Minibinder design against a Coriobacteriales PTS EIIA type-4 domain-containing protein

Target sequence: MNILLVSHGKLCEGVLDAYKMLFADAPNVSALSLTNDGVEDFRVRLDERLAALDGQGPILVMADLLGGTPYNEVYARLLEDPSRLRLVCGLNLPMLIEAGVMASATDDIDAVVQTAVSAGASGVCGAELPQEDGPEEEEDLF

Starting minibinder: SMSKEEKKEAFREQLKLVRKVRNHGIPKMADRIALYLVDHYAGDDQQLRRELKQAYREDVAAQ

In silico complex, binder last:
Amino acid sequence: MNILLVSHGKLCEGVLDAYKMLFADAPNVSALSLTNDGVEDFRVRLDERLAALDGQGPILVMADLLGGTPYNEVYARLLEDPSRLRLVCGLNLPMLIEAGVMASATDDIDAVVQTAVSAGASGVCGAELPQEDGPEEEEDLF
Amino acid sequence: SMSKEEKKEAFREQLKLVRKVRNHGIPKMADRIALYLVDHYAGDDQQLRRELKQAYREDVAAQ
Repeated sequence: MNILLVSHGKLCEGVLDAYKMLFADAPNVSALSLTNDGVEDFRVRLDERLAALDGQGPILVMADLLGGTPYNEVYARLLEDPSRLRLVCGLNLPMLIEAGVMASATDDIDAVVQTAVSAGASGVCGAELPQEDGPEEEEDLF
Repeated sequence: SMSKEEKKEAFREQLKLVRKVRNHGIPKMADRIALYLVDHYAGDDQQLRRELKQAYREDVAAQ
């Protein structure tokens, strides 16, 4: 399974760089930035990248923002051939880490999508302020 | 399709990636990933699920 990160500017390149601090050998994860060269340049590069990944298993695309140009261009390709790829948005490092490990374990792309959405949402939190009593109770997973 | 032993071996191989997450000081994320992997390989097999969870606990203890 291949993961393609897309974003306004170099955001996706930065997330990939951080991911590679944990997993230095990650040839199945790549990035494609929307630059000041505009939407038409992005479309051409997107189509070239998707064609290069074709036939190498499922493609999961992670975009920065719902309704942004990177998201919308990928969504148009999803609608043309829903068997080719899946798309998630709200790209962050927790999303990529947890989904990236699952992508190495399975070709079930819908399961990896569920992992990505859950991880991305769970990775966003505020720092807890100190309190006298009432520690957060967590379910023991192990 | 994979046998139970093949699933156990694949799970242990994936624990190498989970260790990297834990070694970077993110133990709650490592536990979440381990649970995803347990669910993936074991499915509805409750005995295999218990065995994979035990394997993860042993892996954590051995670090």

All structures and outcomes described here were computed, and none was confirmed by experiment.

1. K53R, in helix 3 of the binder, was predicted to be neutral. The lysine had rested against target F142, and the arginine kept that contact while adding a hydrogen bond to the backbone of target L141. The extra bond to the end of the target chain brought no evident gain, and the starting design remained the baseline.

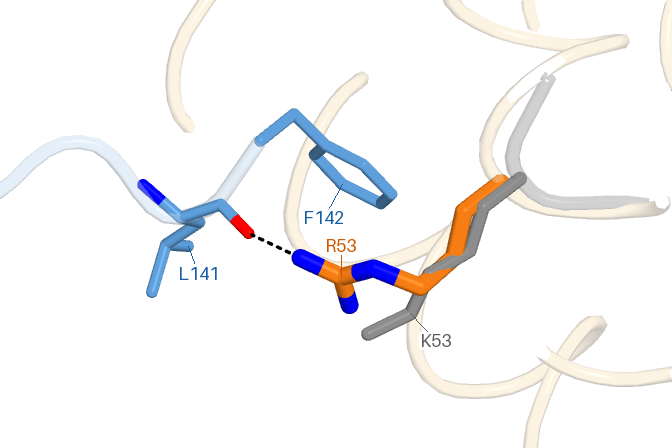
K53R beside target L141 and F142, with the old side chain in gray, the new one in orange and target residues in blue. Throughout, dashed lines are the polar contacts of just the one model drawn; the discussion ignores those that don't recur across predictions.

2. With M29K, in helix 2, predicted affinity was far lower. M29 had lain against P94, I97 and E98 on a helical part of the target, whereas the lysine variant could not be placed reliably. The proline and isoleucine make this patch largely nonpolar, so it probably tolerates a charge poorly, even with E98 nearby. M29 was kept.

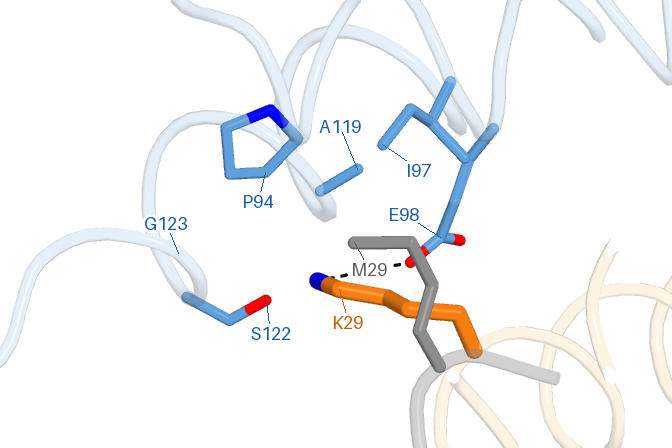
M29K with target P94, I97, E98 and nearby residues.

3. L17F+R57H made computed binding go down. In the baseline, L17 in helix 1 touched target F23 and V101, and R57 in helix 3 touched target F142. The variant gave no dependable binding geometry. A rigid ring may fit badly at position 17, but the effects of the two substitutions could not be separated, and neither was retained.

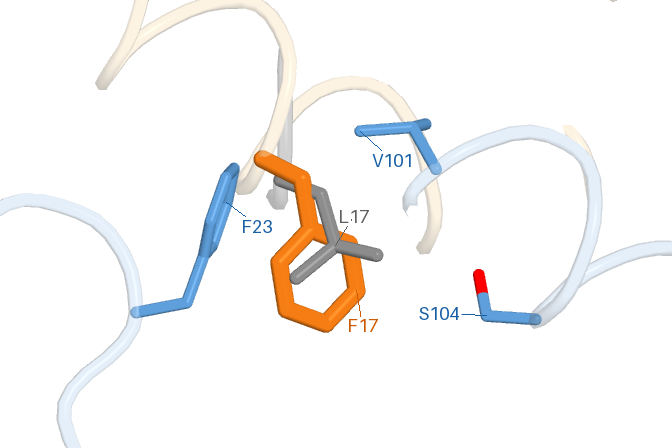
L17F with target F23, V101 and S104.

4. I33E, in helix 2, was predicted to be strongly deleterious. The isoleucine had sat against target E98 and V101, and the placement of the variant was uncertain. A glutamate here would probably give up nonpolar contact with V101 and bring a negative charge next to that of E98. The baseline was unchanged.

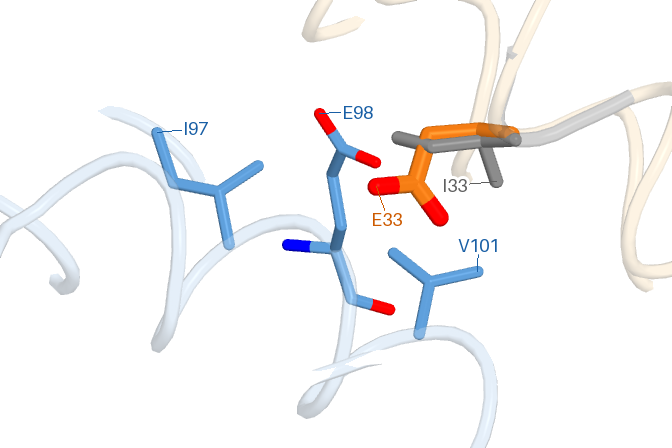
I33E, laid onto the earlier design's pose, with target I97, E98 and V101.

5. Predicted affinity was lower after H40K, further along helix 2. H40 had contacted target M102 and T106 and formed a hydrogen bond to the backbone of A105, where a target helix gives way to a loop. No trustworthy pose emerged for the lysine, which may be too long and mobile to hold that bond. The substitution was dropped.

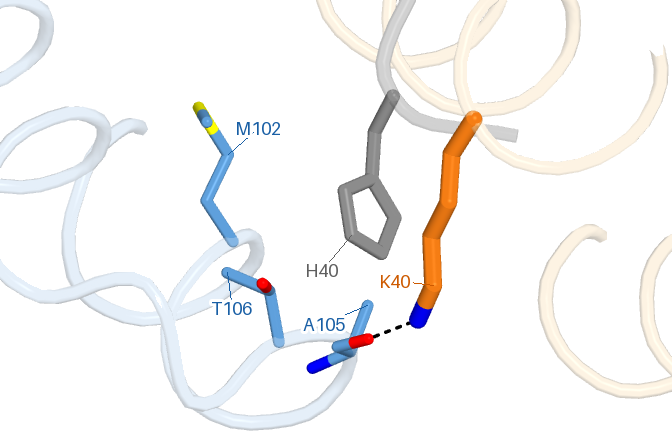
H40K with target M102, A105 and T106.

6. I33F sent computed binding sharply down and left the complex without a reliable arrangement. Phenylalanine is nonpolar like isoleucine, so hydrophobicity alone appeared insufficient at this position. The space against target E98 and V101 is probably ill-shaped for a broad, flat ring. I33 stayed.

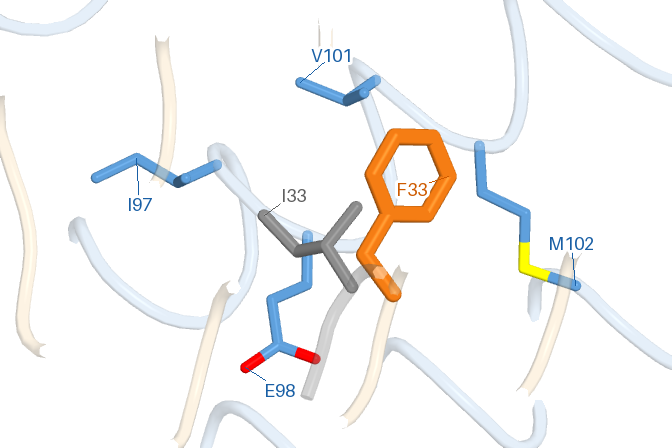
I33F with target I97, E98, V101 and M102.

7. With L17K, in helix 1, predicted affinity was higher. The lysine preserved the leucine's contacts with target F23 and V101 and added a hydrogen bond to target S104. Its slender, flexible carbon chain can plausibly lie along the nonpolar residues while the charged tip stays in polar surroundings, although the contribution of the bond itself was unclear. This design became the baseline.

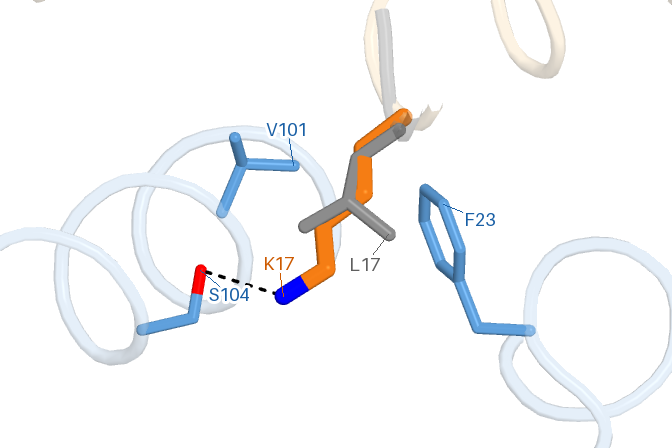
L17K with target F23, V101 and S104.

8. Y36R, in helix 2, was predicted to be beneficial. The tyrosine had hydrogen-bonded to target E98 and leaned on E98, M102 and T115. The arginine still touched M102 and T115, formed a salt bridge with E98 and hydrogen-bonded to target S118, while binder R32 lost a hydrogen bond it had made to target S122. Arginine probably suits this mixed surface because its stem covers nonpolar atoms and its tip can reach several polar partners. Y36R was carried forward with L17K.

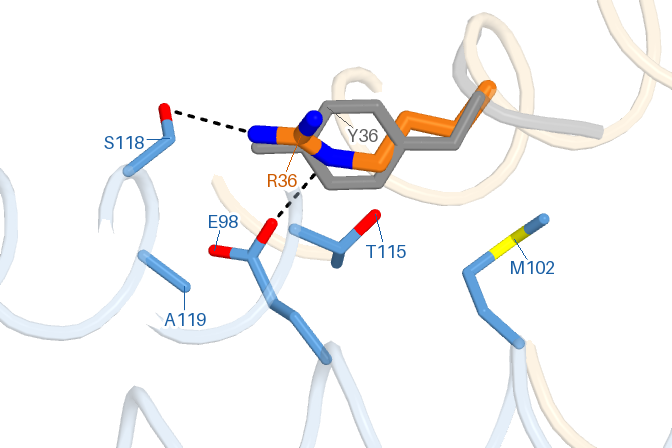
Y36R with target E98, M102, T115, S118 and A119.

9. Computed binding went up with Q14M+H40N. In helix 1, M14 gave up the glutamine's hydrogen bonds to target S104 and settled against V101, S104 and A105. In helix 2, N40 kept the histidine's bond to the target A105 backbone and turned a simple contact with T106 into a hydrogen bond. Binder R36 gained a hydrogen bond to target T115 but lost its salt bridge with E98, and binder K28 lost its salt bridge with target E138. Better nonpolar coverage at 14, a closer polar fit at 40, or both could explain the gain. Both substitutions entered the baseline.

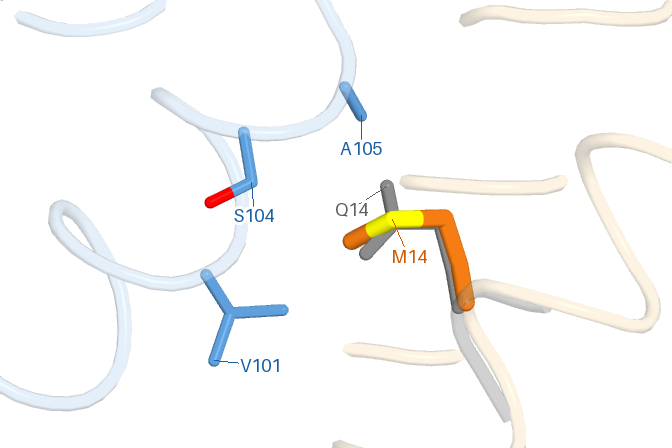
Q14M with target V101, S104 and A105.

10. K20E+L37A gave a much lower predicted affinity. E20 in helix 1 touched target F23 as the lysine had, but A37 in helix 2 hardly reached target M102, the leucine's partner. The binder also lost the contact of M14 with target S104 and the hydrogen bonds from R36 to target T115 and from N40 to target A105. A gap over M102 may have loosened the surrounding interface, though the charge reversal at 20 could also have contributed. The pair was discarded.

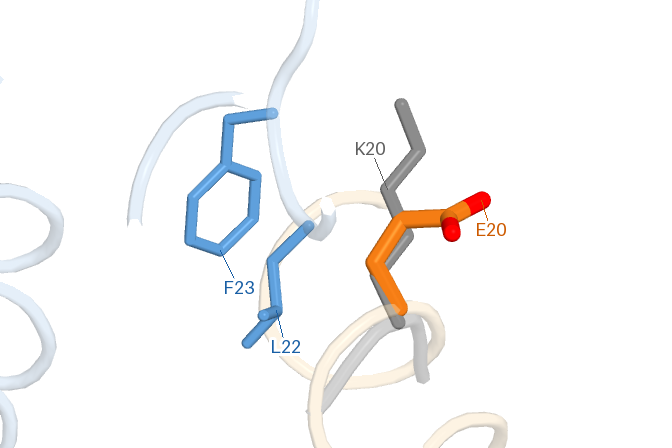
K20E with target L22 and F23.

11. I33H was predicted to be highly deleterious. The histidine kept the contacts with target E98 and V101 and also reached I97. However, binder L37 came away from target M102, and binder R36 exchanged its hydrogen bond to target T115 for a salt bridge with E98. Together with I33E and I33F, this suggested that the site needs a compact aliphatic side chain and that a ring disturbs its neighbours. The baseline stood.

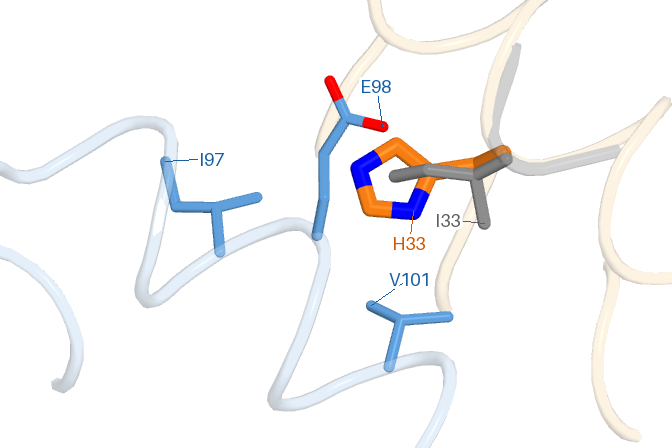
I33H with target I97, E98 and V101.

12. Under K20R+L37F, computed binding went down steeply. Both new residues gained contacts: R20 stayed on target F23 and hydrogen-bonded to the backbone of L22, while F37 spread over target V101, M102 and A105. Meanwhile, binder M14 lost touch with V101 and S104, and binder R36 again traded target T115 for E98. The larger ring may have crowded M14 off the surface they shared, but neither substitution was tested alone. Neither was kept.

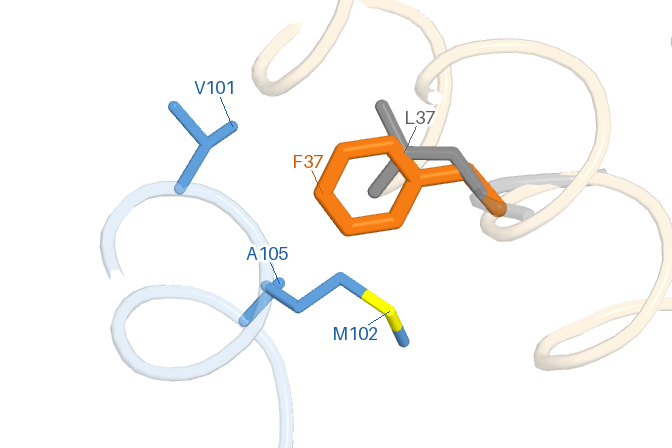
L37F with target V101, M102 and A105.

13. For R32M+L37K, both in helix 2, predicted affinity was far lower, and the binder's position on the target was unresolved. Methionine cannot make the salt bridge that R32 had formed with target E98, and lysine put a charge where L37 had covered target M102. Either mismatch could account for the loss. R32 and L37 remained in the baseline.

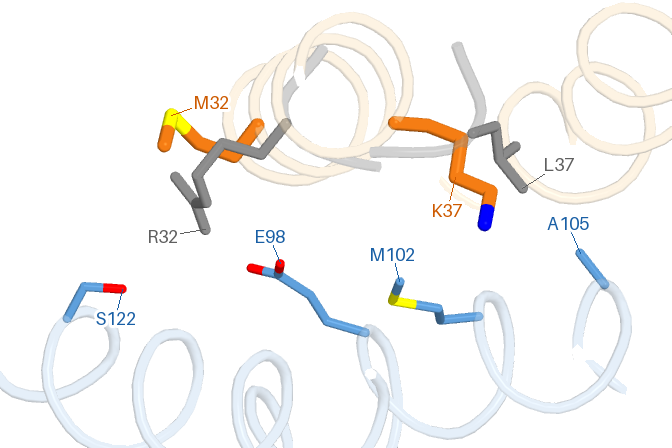
R32M+L37K with target E98, M102, A105 and S122.

14. I26E+N40T was predicted to be deleterious. Position 26, in a binder loop, made no consistent contact with the target as either residue. T40 only grazed target M102, A105 and T106, without the hydrogen bonds that N40 had made to the last two. Threonine's shorter reach was the more visible explanation, although an indirect effect of the loop substitution could not be excluded. Both were set aside.

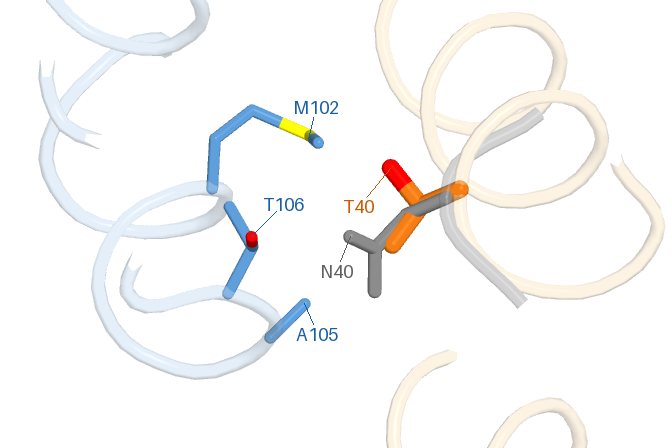
N40T with target M102, A105 and T106.

15. Computed binding went down with I33V+R36M. The smaller V33 still met target E98 and V101. M36 lay against target E98, M102 and T115 but lacked the arginine's hydrogen bonds to T115 and S118. New hydrogen bonds from binder H24 to the target M21 backbone and from binder R32 to S118 apparently did not compensate. The cost may have come from looser packing at 33, lost polar contacts at 36, or both, and the baseline was retained.

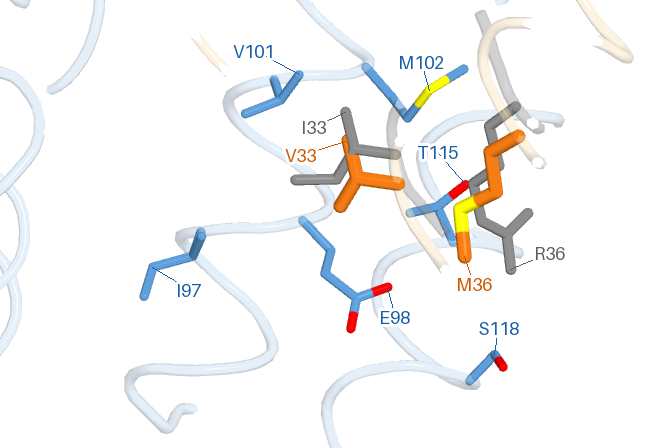
I33V+R36M with target I97, E98, V101, M102, T115 and S118.

16. K17M left predicted affinity essentially unchanged. Methionine touched target F23 and V101 just as the lysine did, and binder R36 regained its salt bridge with target E98. In this baseline K17 no longer hydrogen-bonded to target S104, so a flexible, unbranched chain probably mattered more here than a charged tip. K17 was kept.

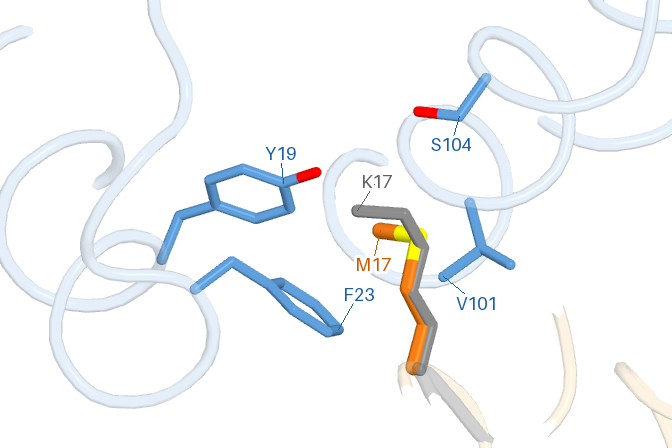
K17M with target Y19, F23, V101 and S104.

The best overall was design 9, which carried Q14M+L17K+Y36R+H40N. Its predicted affinity was far higher than that of the starting binder, and its interface was modelled with confidence.

Final sequence: SMSKEEKKEAFREMLKKVRKVRNHGIPKMADRIALRLVDNYAGDDQQLRRELKQAYREDVAAQ

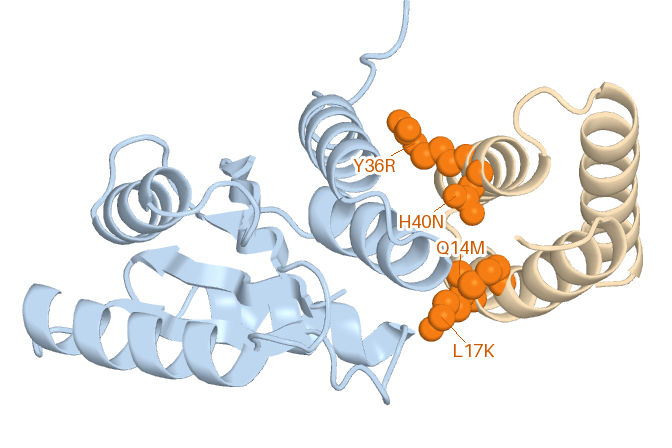
The whole final complex, with the target in pale blue, the binder in pale orange and the side chains that differ from the start as orange spheres.

Against this target, the predictions favor a binder whose helix 2 lays aliphatic side chains along the helical surface from P94 to M102. That means methionine at 29 against target P94, I97 and E98, isoleucine at 33 against E98 and V101, and leucine at 37 against M102. Polar residues are favored around this strip: arginine at 32 to pair with target E98, arginine at 36 to hydrogen-bond to T115 and S118, and asparagine at 40 to reach the A105 backbone and T106. On helix 1, flexible chains appear to suit the target's F23 and V101 to A105 region, with methionine at 14 and lysine or methionine at 17, though M14 and N40 were only introduced together. Binder K20 and H24 complete this edge against target F23 and L22.

The predictions disfavor lysine at 29 or 40 and an acidic or aromatic residue at 33. Shrinking, enlarging or charging position 37 also looks costly, although each such change came with a second substitution. Extra contacts were a poor guide to predicted affinity, especially when neighbouring residues lost theirs. Contacts with the target's tail, from E138 to F142, appear dispensable, since the final interface did without them.